The target is an HTH marR-type domain-containing protein.

Target sequence: MTEDPVDRIVLQWRRERPDLDPSPMGIFGRIYRIARLMGDRMEEVHGAHGLGRGEFDVLATLRRAGEPYTLSPKAITATLMLTSGGMTGRLDRLERAALIVRAPDPDDRRALRVSLTAQGLQVIDEAVAAGLGPQHEALAALPEEDRERLGALLRTLLGELE

Starting antibody Fv, with each chain numbered sequentially: VH: EVQLVESGGGLVQPGGSLRLSCAASGFIFKYYRMTWVRQAPGKGLEWVSYINISGRLTYYADSVKGRFTISRDNSKNTLYLQMNSLRAEDTAVYYCARDEQYFDSFPLDVWGQGTLVTVSS VL: DIQMTQSPSSLSASVGDRVTITCQASQDIDSELNWYQQKPGKAPKLLIYDASKLHTGVPSRFSGSGSGTDFTFTISSLQPEDIATYYCQQYEVHPRTFGQGTKVEIK

Modelled complex:
Amino acid sequence: MTEDPVDRIVLQWRRERPDLDPSPMGIFGRIYRIARLMGDRMEEVHGAHGLGRGEFDVLATLRRAGEPYTLSPKAITATLMLTSGGMTGRLDRLERAALIVRAPDPDDRRALRVSLTAQGLQVIDEAVAAGLGPQHEALAALPEEDRERLGALLRTLLGELE
Amino acid sequence: EVQLVESGGGLVQPGGSLRLSCAASGFIFKYYRMTWVRQAPGKGLEWVSYINISGRLTYYADSVKGRFTISRDNSKNTLYLQMNSLRAEDTAVYYCARDEQYFDSFPLDVWGQGTLVTVSS
Amino acid sequence: DIQMTQSPSSLSASVGDRVTITCQASQDIDSELNWYQQKPGKAPKLLIYDASKLHTGVPSRFSGSGSGTDFTFTISSLQPEDIATYYCQQYEVHPRTFGQGTKVEIK
Repeated sequence: MTEDPVDRIVLQWRRERPDLDPSPMGIFGRIYRIARLMGDRMEEVHGAHGLGRGEFDVLATLRRAGEPYTLSPKAITATLMLTSGGMTGRLDRLERAALIVRAPDPDDRRALRVSLTAQGLQVIDEAVAAGLGPQHEALAALPEEDRERLGALLRTLLGELE
Repeated sequence: EVQLVESGGGLVQPGGSLRLSCAASGFIFKYYRMTWVRQAPGKGLEWVSYINISGRLTYYADSVKGRFTISRDNSKNTLYLQMNSLRAEDTAVYYCARDEQYFDSFPLDVWGQGTLVTVSS
Repeated sequence: DIQMTQSPSSLSASVGDRVTITCQASQDIDSELNWYQQKPGKAPKLLIYDASKLHTGVPSRFSGSGSGTDFTFTISSLQPEDIATYYCQQYEVHPRTFGQGTKVEIK
């Protein structure tokens, strides 16, 4: 088994502070590094489709809502997965790129509705599919049951921290 | 100690080329995105270029697009900026900077001391 | 591209004064803004990220506030070592543009 940089850090702490249990550093150190590397890979894939981090998040949110891929700006903000940022600016940029349209809400003329265009739907469907490739490749070293167990363990840990 | 050290600046005539290097130490270079920023004499900071960890995603300021190429060699802990078709307005101190990530925040948290590029006839 | 406009371009103040610099974005960037300090002849240094969060080791006399398009950077009690040019930078979208800078001097 090949030693990784996190193993080295844990071994150093076991030597310097044998009174402490540094094993949590092994877990969270690897989580941090994985998140950094996968985030970079996702940025690369989305960038190849002309999408920044905020634009992808908005389009994906509209796509997940199902037909007619339409939400208010408030509903989009409430269901973003990964990013904060200027919603009005993001919508302006996406509309200029013809990936969304904004229209008055027929039931509330002071409110807006945001919808994917046909081009926006195509772009997000391609970007989502392309993004899954690197994720499947990263998981390929793990047997299916280990992927499921890892997912369950991460769900438990996330629930305790939120 | 986390360090970035630029080199390769100098005097060059318009239309010429230079290659800048940025040597990284004190951190695991292959886990960080990187950015070049420049500053013309007596002027403010100008963002120039960005490169992701793998080196396959790059962005450029419109003022340098098509003339400058950012690249990295993760095995040598080195960032590069190839500058072609240089113009007088490219005269500046060039800084490399570590593009850090704190959750959804992306500050340039470590800067080199810069290398001067002078483009004059 | 998002344009960042700082105000004022320069200022002079006495030691102990409260100094305020503003930065305006051409588009809504929420809180996606950094502040940097550049002392004469030196490289820039990160002070504040996410509009208001102090970077490690930055003195508490520095602060930032704002969201959307209007941002404020404050030095609560100016010190002699704070002579520098201060820059805002947005990171909502590439290119991650800087403001024009504000030069702070001692009277």

All structures and binding effects described here are computed, not measured.

Q: What happens when heavy-chain Tyr31Asn and Arg33Ile are combined with light-chain Asp28Tyr?

A: The mutant is expected to be a much weaker binder than the starting design, which remains the incumbent. Originally, heavy-chain Tyr31 lies against target Arg33 and Leu37, heavy-chain Arg33 forms salt bridges with target Asp40 and Glu43, and light-chain Asp28 rests on target Gly86 and Thr88. The mutant has no reliable pose, and the blame cannot be divided.

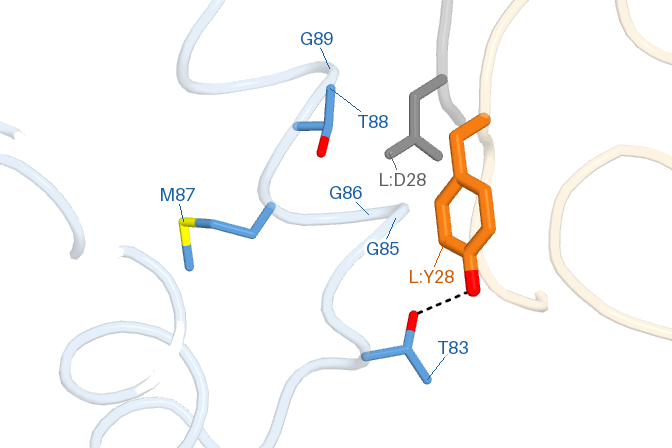
Light-chain Asp28Tyr, with the old side chain gray, the new one orange, and target Thr83 and Gly85 to Gly89 blue. In every panel, a dashed line is a polar contact in that particular model; the text counts only contacts that most of the models share.

Q: How does heavy-chain Leu57Ile fare?

A: It is predicted to be harmful. Leucine packs against target Glu43 and Glu44, while isoleucine reaches only Glu44. Branching closer to the backbone probably fits this helix surface less well.

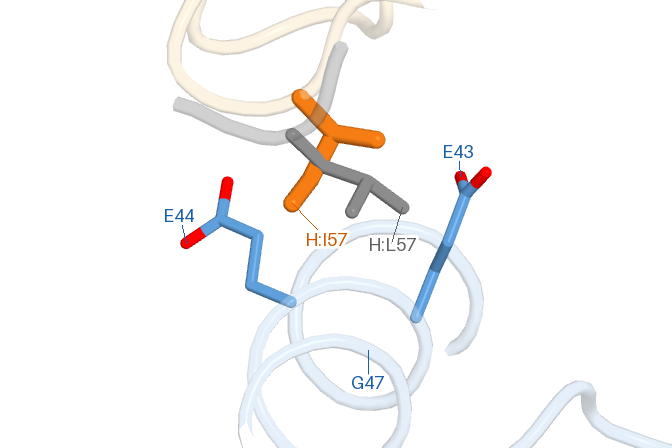
Heavy-chain Leu57Ile beside target Glu43, Glu44 and Gly47.

Q: What about heavy-chain Gln101Asp?

A: This substitution is predicted to be harmless but offers no gain, so it is not kept. Glutamine grazes target Arg36, and aspartate only brushes Arg36 and Tyr32. The added negative charge finds no salt bridge.

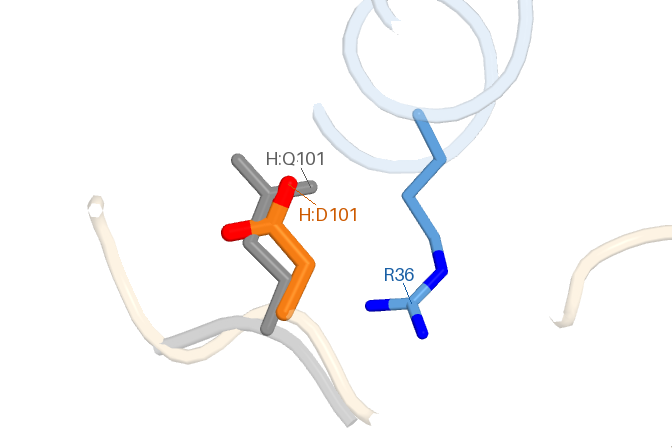
Heavy-chain Gln101Asp near target Arg36.

Q: What comes of heavy-chain Asn52Gly with Phe106Leu?

A: A far weaker binder is expected. In the incumbent, Asn52 hydrogen-bonds to target Asp40 and Phe106 packs against target Arg53. The mutant cannot be placed with confidence. Losing either the amide or the aromatic ring could be responsible.

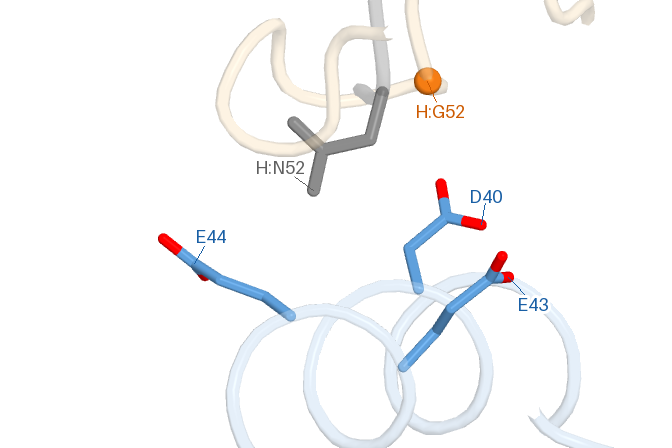
Heavy-chain Asn52Gly with target Asp40, Glu43 and Glu44.

Q: And heavy-chain Tyr32Phe with Tyr59Gln?

A: The pair is predicted to be harmful. Phenylalanine lies against target Arg36 just as tyrosine does, and glutamine gives up only a glancing contact with target Gly47. These small differences do not explain the result.

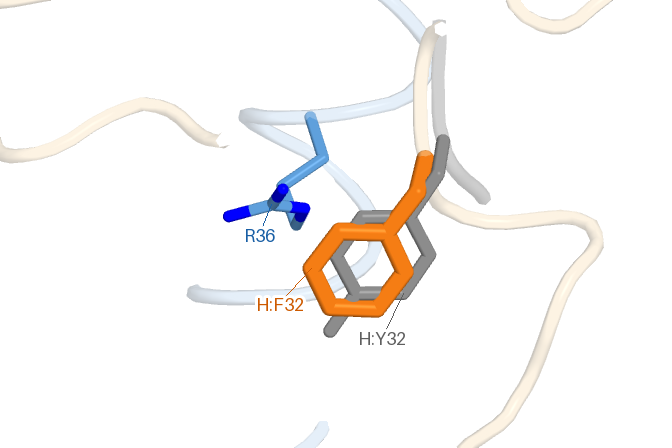
Heavy-chain Tyr32Phe next to target Arg36.

Q: What does heavy-chain Arg33Ser do?

A: It is predicted to be very harmful, and leaves no dependable pose. Serine is too short and lacks the charge to replace arginine's salt bridges with target Asp40 and Glu43. Because the substitution is made alone, it suggests that this arginine anchors the interface.

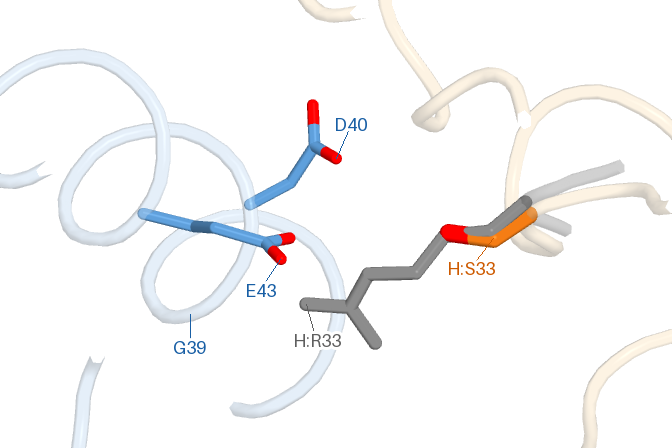
Heavy-chain Arg33Ser facing target Gly39, Asp40 and Glu43.

Q: How do heavy-chain Tyr31Phe and Arg56Tyr perform with light-chain Arg96Lys?

A: The mutant is expected to be a much weaker binder, with no settled pose. In the incumbent, heavy-chain Tyr31 hydrogen-bonds to target Arg33, and heavy-chain Arg56 forms a salt bridge with target Glu44. The substitutions remove the hydroxyl and the charge involved. Light-chain Arg96 sits near the like-charged target Arg53, and lysine is still positive. No single cause can be isolated.

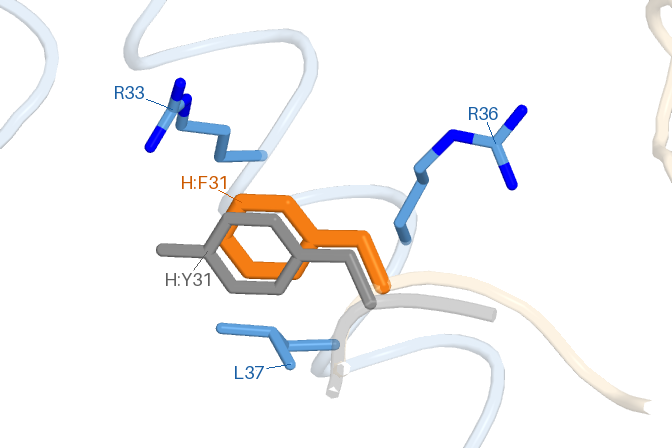
Heavy-chain Tyr31Phe among target Arg33, Arg36 and Leu37.

Q: What is the effect of heavy-chain Ser54Leu plus light-chain Tyr91Trp?

A: Together they are predicted to be harmful. Serine hydrogen-bonds to target Glu44 and, through its backbone, to Asp40, whereas leucine only skims this charged patch. Tryptophan packs more fully against target Arg53 than tyrosine does, but that may not make up for the lost polar contacts.

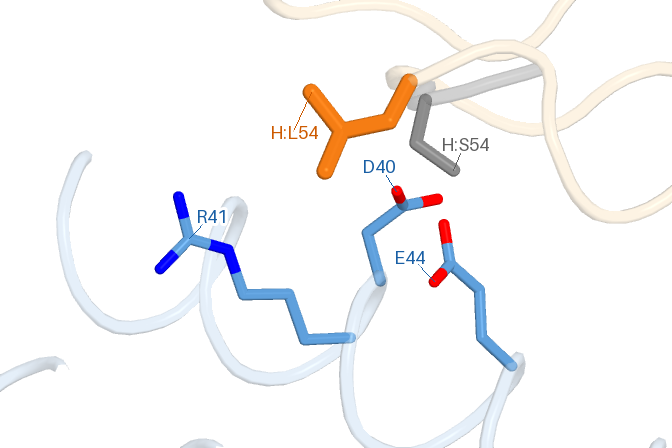
Heavy-chain Ser54Leu near target Asp40, Arg41 and Glu44.

Q: What if heavy-chain Ile53Lys accompanies Gln101Asp?

A: The prediction is for a far weaker binder, and no trustworthy pose emerges. Since Gln101Asp alone appears neutral, lysine is the likelier cause. Isoleucine packs against target Leu37 and Asp40, and a positive charge may be unwelcome beside that leucine and the nearby target Arg36.

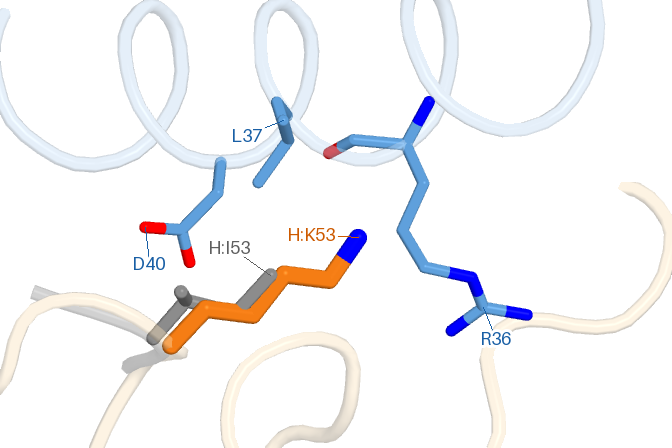
Heavy-chain Ile53Lys, laid onto the earlier design's pose, with target Arg36, Leu37 and Asp40.

Q: How does light-chain Asp30Gly turn out?

A: It is predicted to be helpful, and the mutant becomes the incumbent. Aspartate packs on target Gly85, while glycine only grazes the loop from Ser84 to Gly86. However, light-chain Ser31 now hydrogen-bonds to the backbone of target Ser84, as heavy-chain Asp104 ceases to, and light-chain Glu32 packs against that serine. Removing the side chain may let the loops nestle closer.

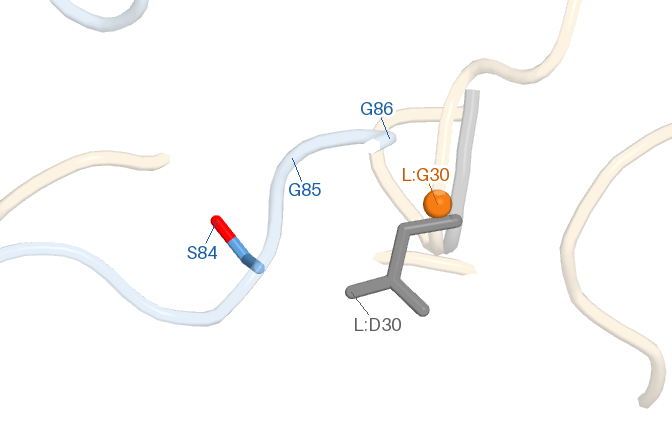
Light-chain Asp30Gly beside target Ser84, Gly85 and Gly86.

Q: What follows from light-chain Glu92Asp?

A: A weaker binder is expected. Aspartate keeps the salt bridges with target Arg90 and Arg93 but loses glutamate's packing against them. Light-chain Asp28 and Ile29 gain hydrogen bonds to the target, while heavy-chain Asp104 loses its bond to target Ser84. Length seems to matter here as well as charge.

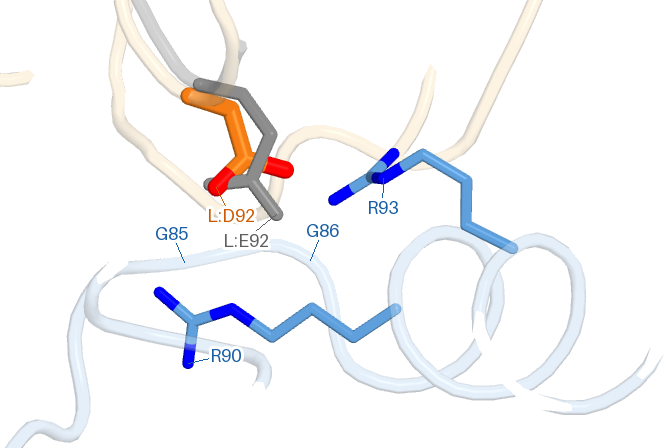
Light-chain Glu92Asp with target Gly85, Gly86, Arg90 and Arg93.

Q: What do heavy-chain Ile53Met, Ser54Arg and Phe106Tyr do together?

A: They are expected to give a stronger binder, and all are carried forward. Methionine keeps isoleucine's contacts with target Asp40 and adds packing on Arg36. Arg54 replaces serine's hydrogen bond to target Glu44 with a salt bridge, which heavy-chain Arg56 gives up, and it lies against target Arg41 despite their like charges. Tyrosine packs on target Arg53 as phenylalanine does. The credit belongs to the set.

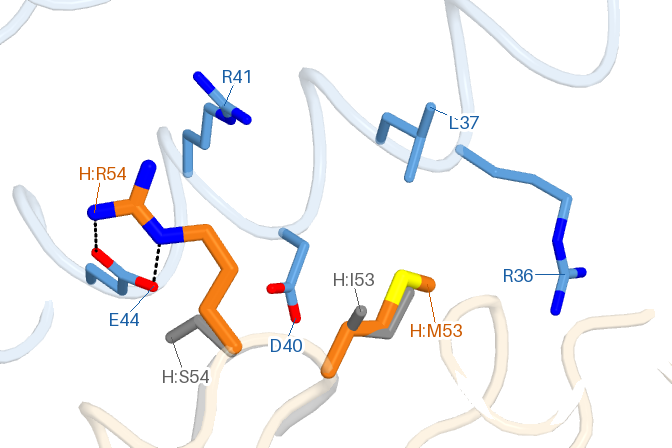
Heavy-chain Ile53Met and Ser54Arg along target Arg36, Leu37, Asp40, Arg41 and Glu44.

Q: How about heavy-chain Tyr31Thr with Pro107Trp?

A: This pair is predicted to be helpful and joins the incumbent. Threonine retains the backbone hydrogen bond to target Arg36 and the packing on Leu37, but leaves target Arg33. Neither proline nor tryptophan makes lasting contact with the target. Elsewhere some contacts fade, while light-chain Tyr91 and Glu92 gain hydrogen bonds to target Arg53 and Gly86, respectively. The benefit may be indirect, and its source is unclear.

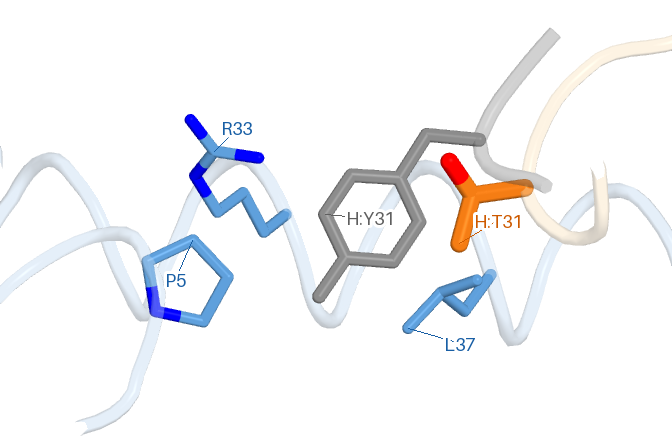
Heavy-chain Tyr31Thr with target Pro5, Arg33 and Leu37.

Q: What is the result of heavy-chain Arg33Tyr?

A: The mutant is expected to be a much weaker binder. Tyrosine still packs on target Asp40, but the salt bridges with Asp40 and Glu43 vanish. Heavy-chain Tyr106 gains a hydrogen bond to Glu43 as heavy-chain Tyr50 loses its own. Taken with the serine result, this suggests that the site needs positive charge and that bulk cannot replace it.

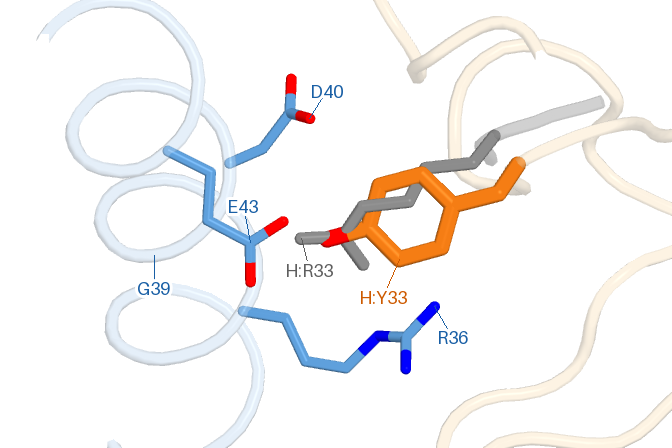
Heavy-chain Arg33Tyr facing target Arg36, Gly39, Asp40 and Glu43.

Q: What happens with heavy-chain Thr31Tyr and Arg54Ser?

A: Restoring these starting residues is predicted to be harmful. Tyrosine regains its packing on target Arg33. Serine loses the packing on target Arg41 and offers Glu44 only a hydrogen bond, although heavy-chain Arg56 resumes its salt bridge there. At least one of Thr31 and Arg54 therefore seems to contribute.

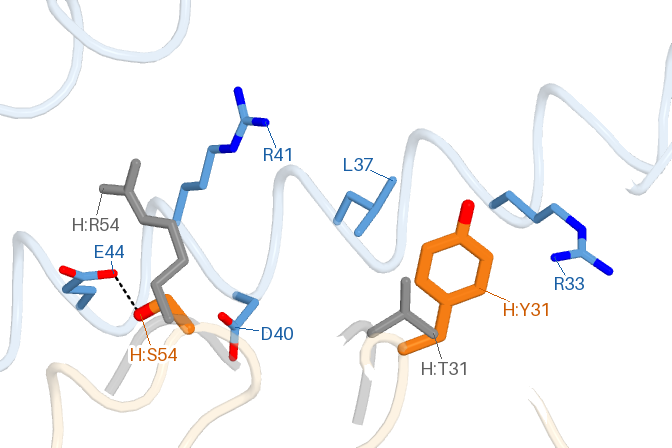
Heavy-chain Thr31Tyr and Arg54Ser with target Arg33, Leu37, Asp40, Arg41 and Glu44.

Q: How does heavy-chain Arg54Trp fare with light-chain Ser31Gly?

A: The combination is predicted to be very harmful. Tryptophan packs on target Arg41 but cannot form the salt bridge with Glu44. Glycine keeps the backbone-to-backbone hydrogen bond with target Ser84 but loses the one from serine's hydroxyl. Either loss could matter.

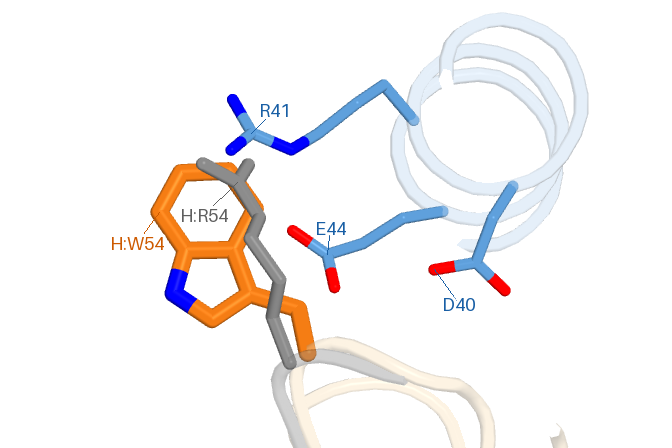
Heavy-chain Arg54Trp beside target Asp40, Arg41 and Glu44.

The best design overall carries heavy-chain Tyr31Thr, Ile53Met, Ser54Arg, Phe106Tyr and Pro107Trp, plus light-chain Asp30Gly. It has a confidently modelled interface and is expected to be a far stronger binder than the starting design.

Final sequence: VH: EVQLVESGGGLVQPGGSLRLSCAASGFIFKTYRMTWVRQAPGKGLEWVSYINMRGRLTYYADSVKGRFTISRDNSKNTLYLQMNSLRAEDTAVYYCARDEQYFDSYWLDVWGQGTLVTVSS VL: DIQMTQSPSSLSASVGDRVTITCQASQDIGSELNWYQQKPGKAPKLLIYDASKLHTGVPSRFSGSGSGTDFTFTISSLQPEDIATYYCQQYEVHPRTFGQGTKVEIK

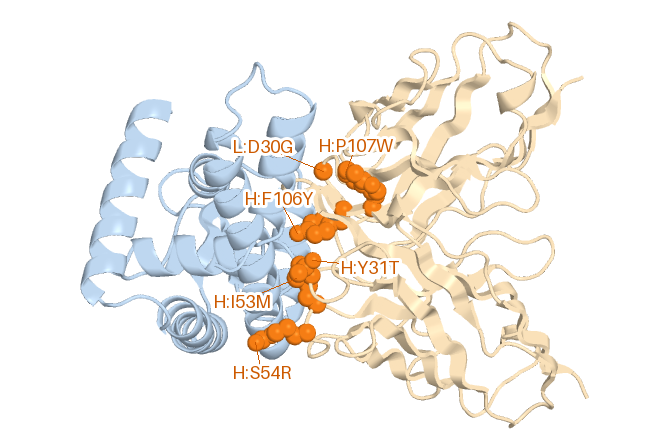
The whole final complex, with the target pale blue, the binder pale orange, and side chains that differ from the start as orange spheres.

Against the target's acidic helix face of Asp40, Glu43 and Glu44, the predictions favor positive and polar side chains. Heavy-chain Arg33 is the clearest requirement, with support from Asn52 and Arg54. Beside them, uncharged packing suits heavy-chain positions 53 and 57, with methionine and leucine in the best design. That design also sets heavy-chain Glu100, which was never varied, against target Arg36, and an aromatic ring at heavy-chain 106 against target Arg53.

At the target loop from Ser84 to Gly86, the predictions favor glycine at light-chain 30, next to a hydrogen-bonding Ser31. Target Arg90 and Arg93 are best met by the full length of glutamate at light-chain 92.

The predictions argue against replacing heavy-chain Arg33 with a neutral residue, changing heavy-chain Leu57 to isoleucine, or shortening light-chain Glu92. Less certainly, since they were tested only in combination, lysine at heavy-chain 53 and bulky hydrophobic residues at heavy-chain 54 are also best avoided.